Scientist: This site mixes exposed aromatic and aliphatic side chains with acidic groups and open loop backbone. How does a small helical binder cover the greasy parts while satisfying the polar ones? The target is a putative transcriptional regulator from Bacteroides thetaiotaomicron.

Target sequence: MKDSTLQKLIDDLQQAVHTFFCTIDTGYVYPDEISGINHDIYSQINKLYDRQEEVMTTDQEAALCLALLMGYSVSMYANPEDEEKRKSVLVHSHRVLNSLPSSSLKHQLQDQLLKME

Starting minibinder: GPSIFREVIRFLIEESPSPLRFLVKELMKEFISERKKAFPGKPIVDTEDVLEGLIELLEKVLEAAEEAGASEEFKERLESLKEKAEEKKEEQ

Predicted structure:
């Protein structure tokens, strides 16, 4: 079964971004290590992006947007297609934000959007 | 303590304005790729050669920021990081 759940993909991408920053912040940084972590983030972005239509709730949709924005924020891999995908997620994130009640998730998404604009 | 590389990379990822984002990421990739090629198995720490490479990277970003009309605040922080790297290099 190829099926990591959509929620697992969301959580894994957020965790990978935190690992990237922890690696930068807390130890010696080896070029191969930071490059590998960053490339893995790019792979996870693409996996999650391709499964966006599987969201089941507004909260999951918001968490998915947040994870993708976090990933795009730190990924060093890019081509013209990636920039269009990133812009699409920014638009999607603003729409989702309008439908969210006040919550930690809403604040996290707001904060991430502010960092990227 | 935190290396200059860590400060530079975190700043560039978190604070670069949208028009510069692609250039900044390409410059960071080039820096990391050069370290992989020239010094495999060595960590990125505040040696003279690493600090020189970071200064060059920051100068390129600063030049692009001037051309793009980036805020004075962003440019001042770039200069501050560059001065920090230069100061650290002299401590070597």

Colleague: It meets the site with its first two helices and the loop that follows. All structures and binding effects here are model predictions, and experiments might show otherwise. Each candidate is compared with the parent, the best design so far.

Scientist: Take K42S. The binder's Lys42, in the loop, only grazes the target's Tyr30 and Pro31.

Colleague: The candidate scores level with the parent, which stays. Serine brushes the same residues, and the binder's Ile9 picks up the target's Ile24. The long lysine side chain apparently contributes little.

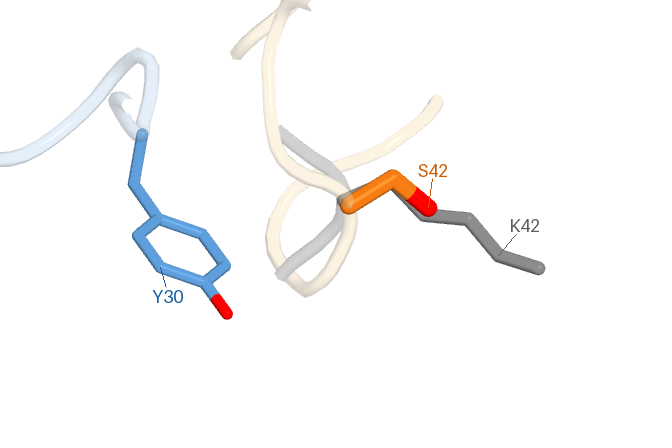
K42S beside the target's Tyr30, with the old side chain gray, the new one orange and target residues blue. Only one of the repeated predictions is pictured each time, with dashes for its possible hydrogen bonds; the text goes by what most predictions agree on, which may be fewer bonds.

Scientist: What about K42E, reversing the charge at that same lightly touching position?

Colleague: There is no real predicted change, and Lys42 remains. Glutamate also just skims the target's Tyr30 and Pro31. Neither is charged, which may explain the indifference.

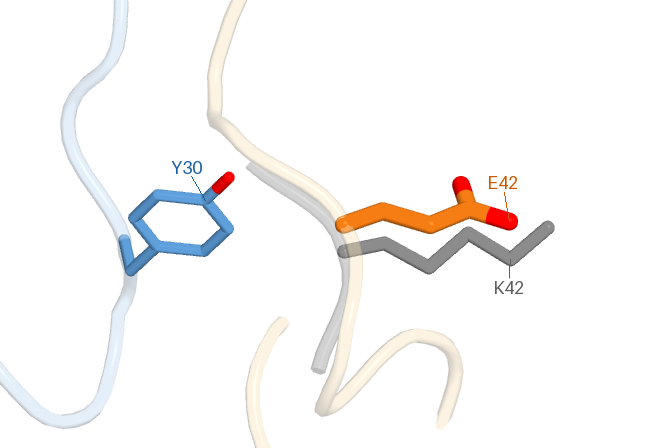
K42E with the target's Tyr30.

Scientist: Next door is G41V. The binder's Gly41 makes only faint contact with the target's Tyr30.

Colleague: That ranks lower and is dropped. Valine hardly reaches Tyr30 either, although the binder's Phe5 gains the target's Ile34 and its Lys36 forms a salt bridge with the target's Asp32. Those gains don't explain a loss. Perhaps the loop needs backbone angles that glycine adopts more easily.

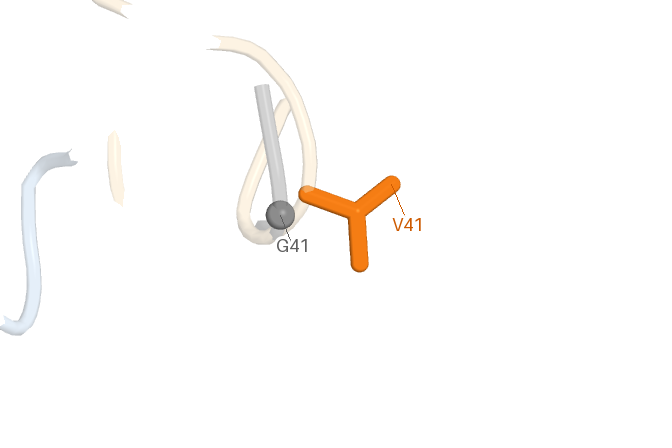
G41V, with no target residue near enough to be drawn.

Scientist: In the binder's second helix, Glu26 lies at the fringe of the target's Met76. What does E26L do?

Colleague: The modelled interface is about as good as before, so the parent stands. Leucine finds no lasting partner. Nearby, some nonpolar contacts appear, while others go, as does the salt bridge from the binder's Arg21 to the target's Glu83. These shifts may cancel.

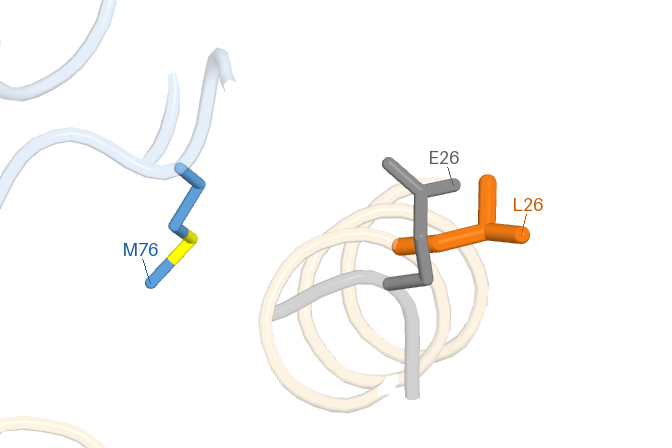
E26L near the target's Met76.

Scientist: And F22L? The binder's Phe22, on the same helix, rests against the target's Ala78.

Colleague: It is predicted to strengthen binding, and this candidate becomes the parent. Leucine keeps Ala78 and also reaches the target's Asn79 and Glu83. A branched aliphatic side chain probably fits this partly polar edge better than a flat ring.

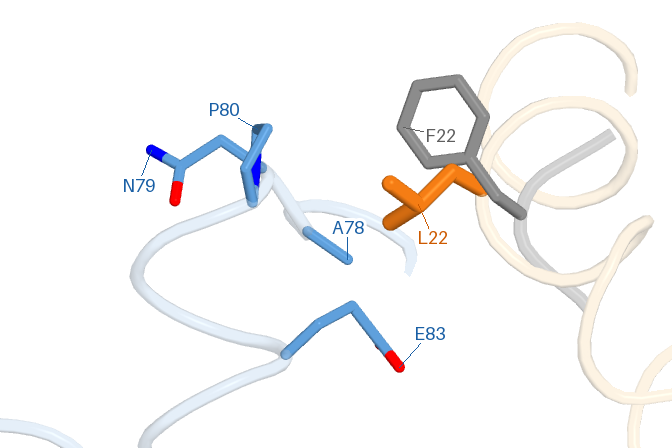
F22L among the target's Ala78, Asn79, Pro80 and Glu83.

Scientist: Then comes P40V. Pro40, in the binder's loop, has no persistent contact with the target.

Colleague: The predicted loss is large, and proline stays. Valine has no lasting contact either, so the contacts offer no explanation. Proline restricts the backbone, and may hold the downstream loop in position.

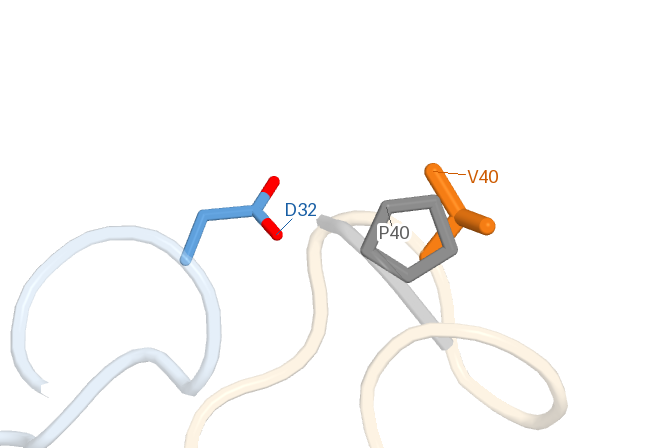
P40V with the target's Asp32.

Scientist: F5Y adds a hydroxyl in the first helix, where the binder's Phe5 lies against the target's Ile24 and Val29.

Colleague: It scores far below the parent and is discarded. The binder can no longer be placed reliably, so I can't describe new contacts. Plausibly this nonpolar patch has neither room nor a hydrogen-bond partner for the hydroxyl.

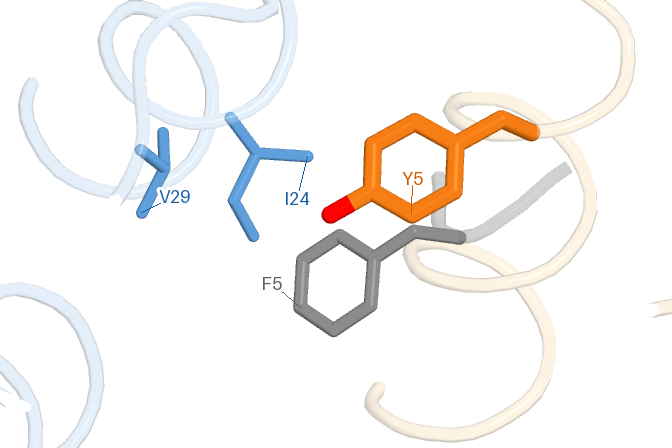
F5Y beside the target's Ile24 and Val29.

Scientist: How about K25A? From the second helix, the binder's Lys25 hydrogen-bonds to the backbone of the target's Tyr72, Ser73 and Ser75, and leans on Met76.

Colleague: The ranking hardly moves, and the parent keeps lysine. Alanine loses those bonds but still touches Met76. The binder's Arg6 also trades its salt bridge with the target's Asp25 for a bond to that residue's backbone. The lysine's bonds may only just repay the cost of taking its charge out of water.

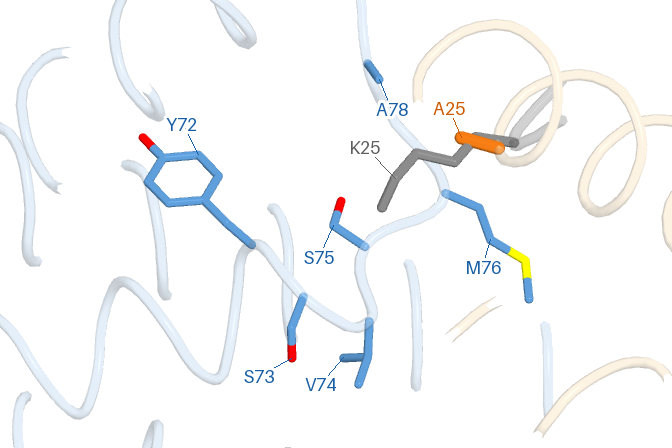
K25A with the target's Tyr72, Ser73, Val74, Ser75, Met76 and Ala78.

Scientist: K42Y puts a ring where the binder's lysine skims the target's Tyr30 and Pro31.

Colleague: It comes out even and isn't adopted. Tyrosine makes the same marginal contacts. With small, acidic and aromatic replacements all tolerated, this side chain seems to lie largely outside the interface.

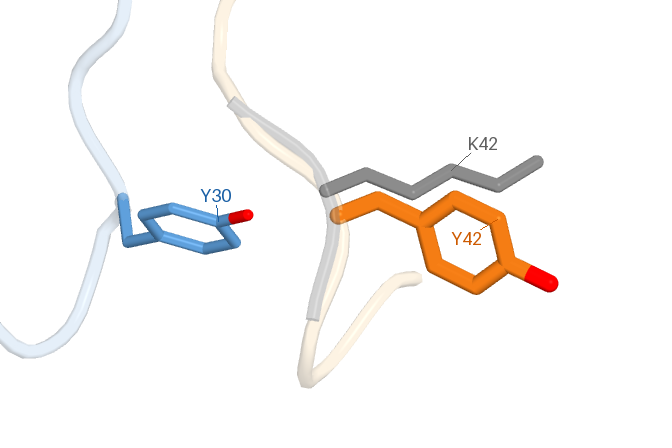
K42Y next to the target's Tyr30.

Scientist: What happens with K29E? Lys29, in the binder's second helix, lies across the target's Met76 and Tyr77.

Colleague: The modelled interface deteriorates sharply, so lysine is retained. Glutamate holds Met76 but loses Tyr77, and the binder's Arg6 exchanges its salt bridge for bonds to the target's backbone. Lysine's long hydrocarbon stem probably covers these residues in a way that a shorter, acidic side chain cannot.

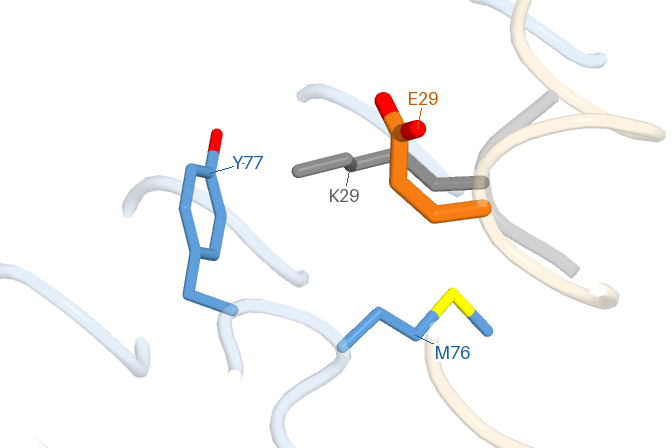
K29E against the target's Met76 and Tyr77.

Scientist: Back in the first helix, the binder's Ile13 nestles against the target's Phe20 and Val74. What of I13S?

Colleague: That ranks much lower and is set aside. Serine gives up both contacts, leaving a backbone hydrogen bond with the target's Ser73, and the salt bridge from the binder's Arg10 to the target's Asp25 disappears. A small polar residue likely leaves this hydrophobic spot underfilled.

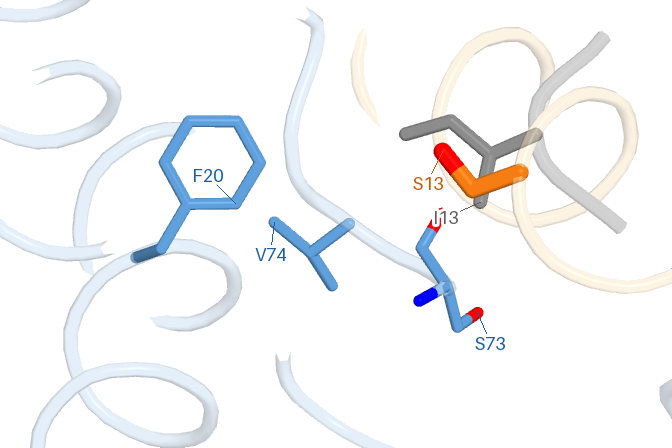
I13S with the target's Phe20, Ser73 and Val74.

Scientist: Now I32N. The binder's Ile32, in the second helix, sits among the target's Pro31, Ile34 and Met76.

Colleague: It is predicted to weaken binding greatly, and the parent is unchanged. Asparagine still touches Pro31 and Ile34, and hydrogen-bonds to the target's Ser35 and the Pro31 backbone. But it loses Met76, while the binder's Lys29 slips off the target's Tyr77. The new bonds apparently can't replace the nonpolar burial.

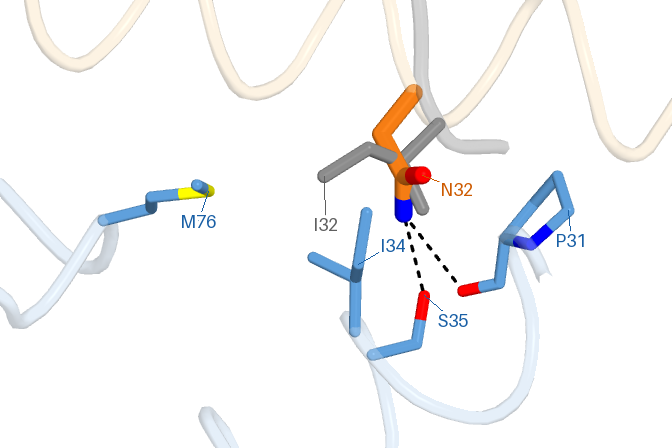
I32N among the target's Pro31, Ile34, Ser35 and Met76.

Scientist: A turn further on, the binder's Lys36 touches the target's Pro31 and Asp32. How does K36E fare?

Colleague: Neither a gain nor a loss is predicted, and Lys36 stays. Glutamate keeps both contacts, despite bringing its negative charge close to Asp32. Water may screen the repulsion at this end of the helix.

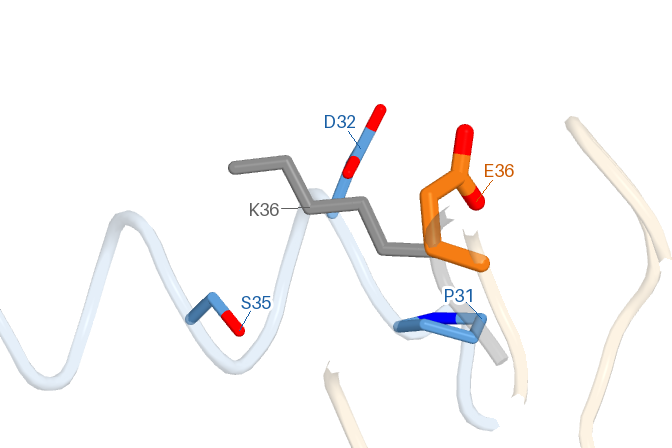
K36E near the target's Pro31, Asp32 and Ser35.

Scientist: K29F returns to the binder lysine that spans the target's Met76 and Tyr77.

Colleague: This one ties with the parent and isn't carried forward. Phenylalanine keeps both contacts, though the binder's Arg21 loses its salt bridge. Together with the glutamate result, that suggests covering Met76 and Tyr77 matters more than having a positive charge.

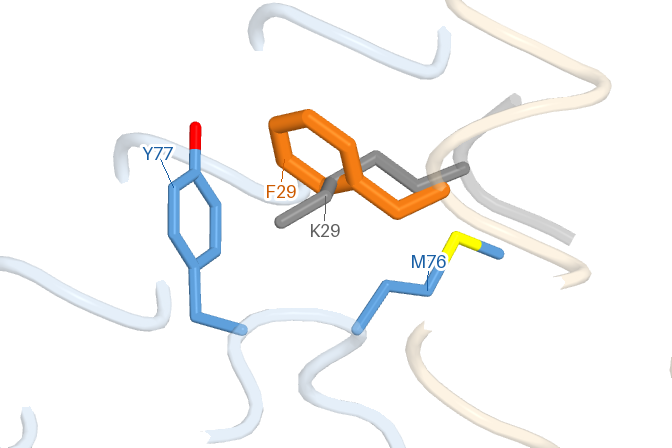
K29F against the target's Met76 and Tyr77.

Scientist: What about R10Y? In the first helix, the binder's Arg10 lies along the target's Phe21 and forms a salt bridge with Asp25.

Colleague: The modelled interface improves, making this the new parent, with Leu22 retained. Tyrosine contacts Phe21, adds the target's Ile24 and hydrogen-bonds to Asp25. It seems suited to this boundary, with a ring for the nonpolar surface and a hydroxyl for the carboxylate.

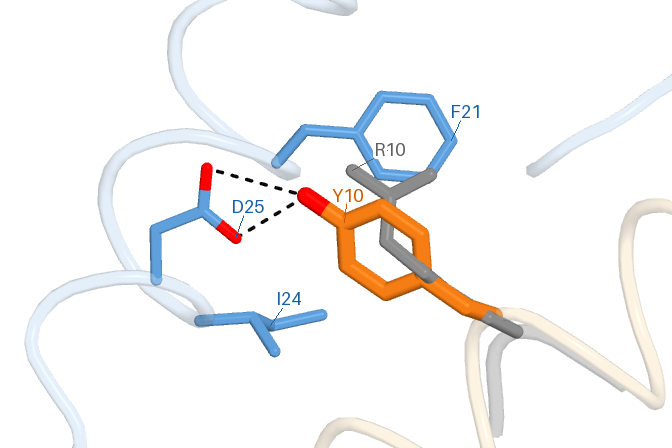
R10Y with the target's Phe21, Ile24 and Asp25.

Scientist: And R6W, a turn earlier? The binder's Arg6 rests on the target's Ile24 and Asp25, pairing with the latter's charge.

Colleague: It falls far below the parent and is rejected. No dependable bound arrangement emerges, so the reason is uncertain. Other candidates lose that salt bridge and hold their rank, so I suspect tryptophan's rigid bulk more than the missing charge.

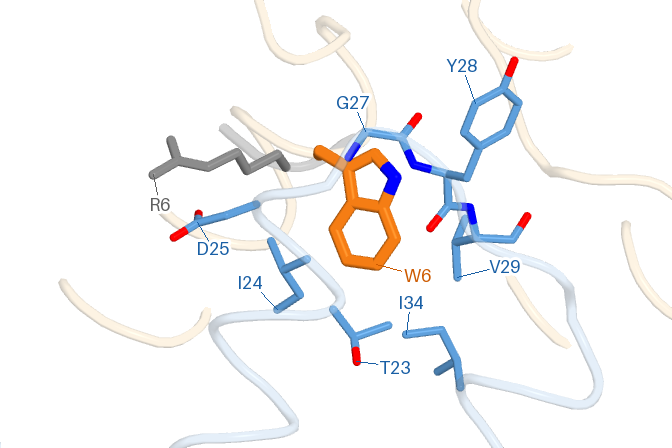
R6W with the target's Thr23, Ile24, Asp25, Gly27, Tyr28, Val29 and Ile34.

Scientist: In the loop, the binder's Pro43 sits against the target's Tyr28 and Tyr30. What does P43I give?

Colleague: A steep predicted loss, so proline is kept. Isoleucine instead contacts the target's Val29 and takes over the backbone hydrogen bond that the binder's Ile44 made there. Ile44 also loses the target's Pro31, while the binder's Lys42 moves onto the tyrosines. The loop appears to slip by a residue, suggesting that proline sets its register.

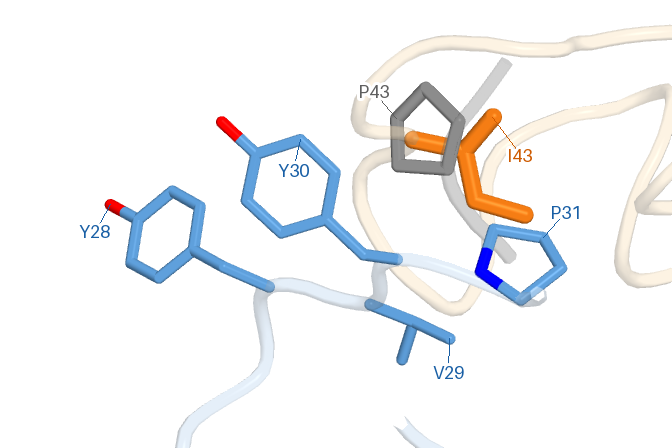
P43I with the target's Tyr28, Val29, Tyr30 and Pro31.

Scientist: I13V trims a methyl group from the binder isoleucine that meets the target's Phe20 and Val74.

Colleague: The candidate ranks far lower, and isoleucine stays. Valine touches both residues, so its own contacts don't explain the drop. Elsewhere, the binder's Lys25 loses its bond to the target's Tyr72, and its Lys36 leaves the target's Pro31. As with serine, too little volume is a plausible cause.

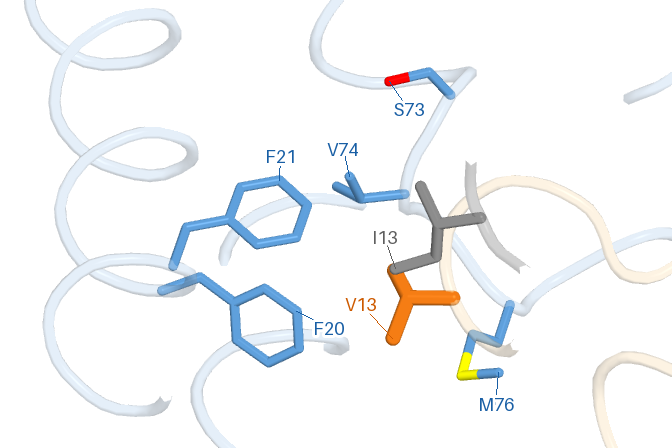
I13V among the target's Phe20, Phe21, Ser73, Val74 and Met76.

Scientist: Which design comes out best overall?

Colleague: The one carrying R10Y/F22L. It scores far above the start, and its interface is predicted with confidence.

Final minibinder: GPSIFREVIYFLIEESPSPLRLLVKELMKEFISERKKAFPGKPIVDTEDVLEGLIELLEKVLEAAEEAGASEEFKERLESLKEKAEEKKEEQ

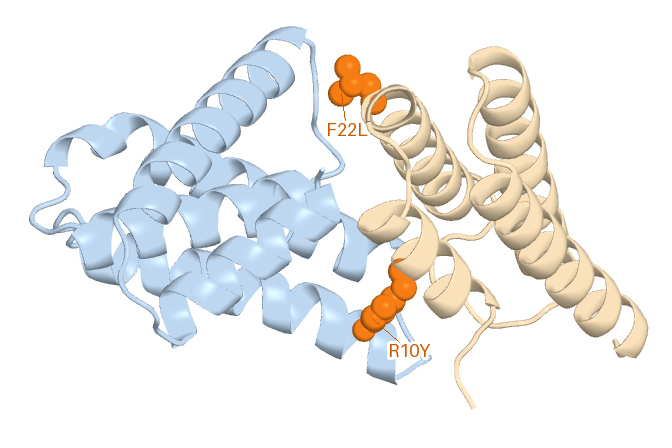
The whole final complex, with the target pale blue, the binder pale orange and the side chains that differ from the start as orange spheres.

Scientist: So what does this target want from a binder?

Colleague: The predictions favor closely fitted nonpolar side chains on both helices. On the first, that means Phe5 against the target's Val29 and Ile13 against its Phe20 and Val74. The binder's Tyr10 bridges the target's Phe21, Ile24 and Asp25, with the binder's flexible Arg6 alongside.

On the second helix, they favor Leu22 by the target's Ala78 and Glu83, and Ile32 among its Pro31, Ile34 and Met76. Binder position 29 needs enough hydrocarbon to cover the target's Met76 and Tyr77, which lysine or phenylalanine supplies. The binder's loop does best with Pro40, Gly41 and Pro43, which probably align Ile44 for its backbone bond to the target's Val29.

Binder positions 25, 26, 36 and 42 tolerate the changes tried. The predictions argue against shrinking position 13, adding a hydroxyl at 5, or placing tryptophan at 6, an acid at 29 or a polar amide at 32. They also disfavor replacing the loop's glycine or prolines, even where these hardly meet the target.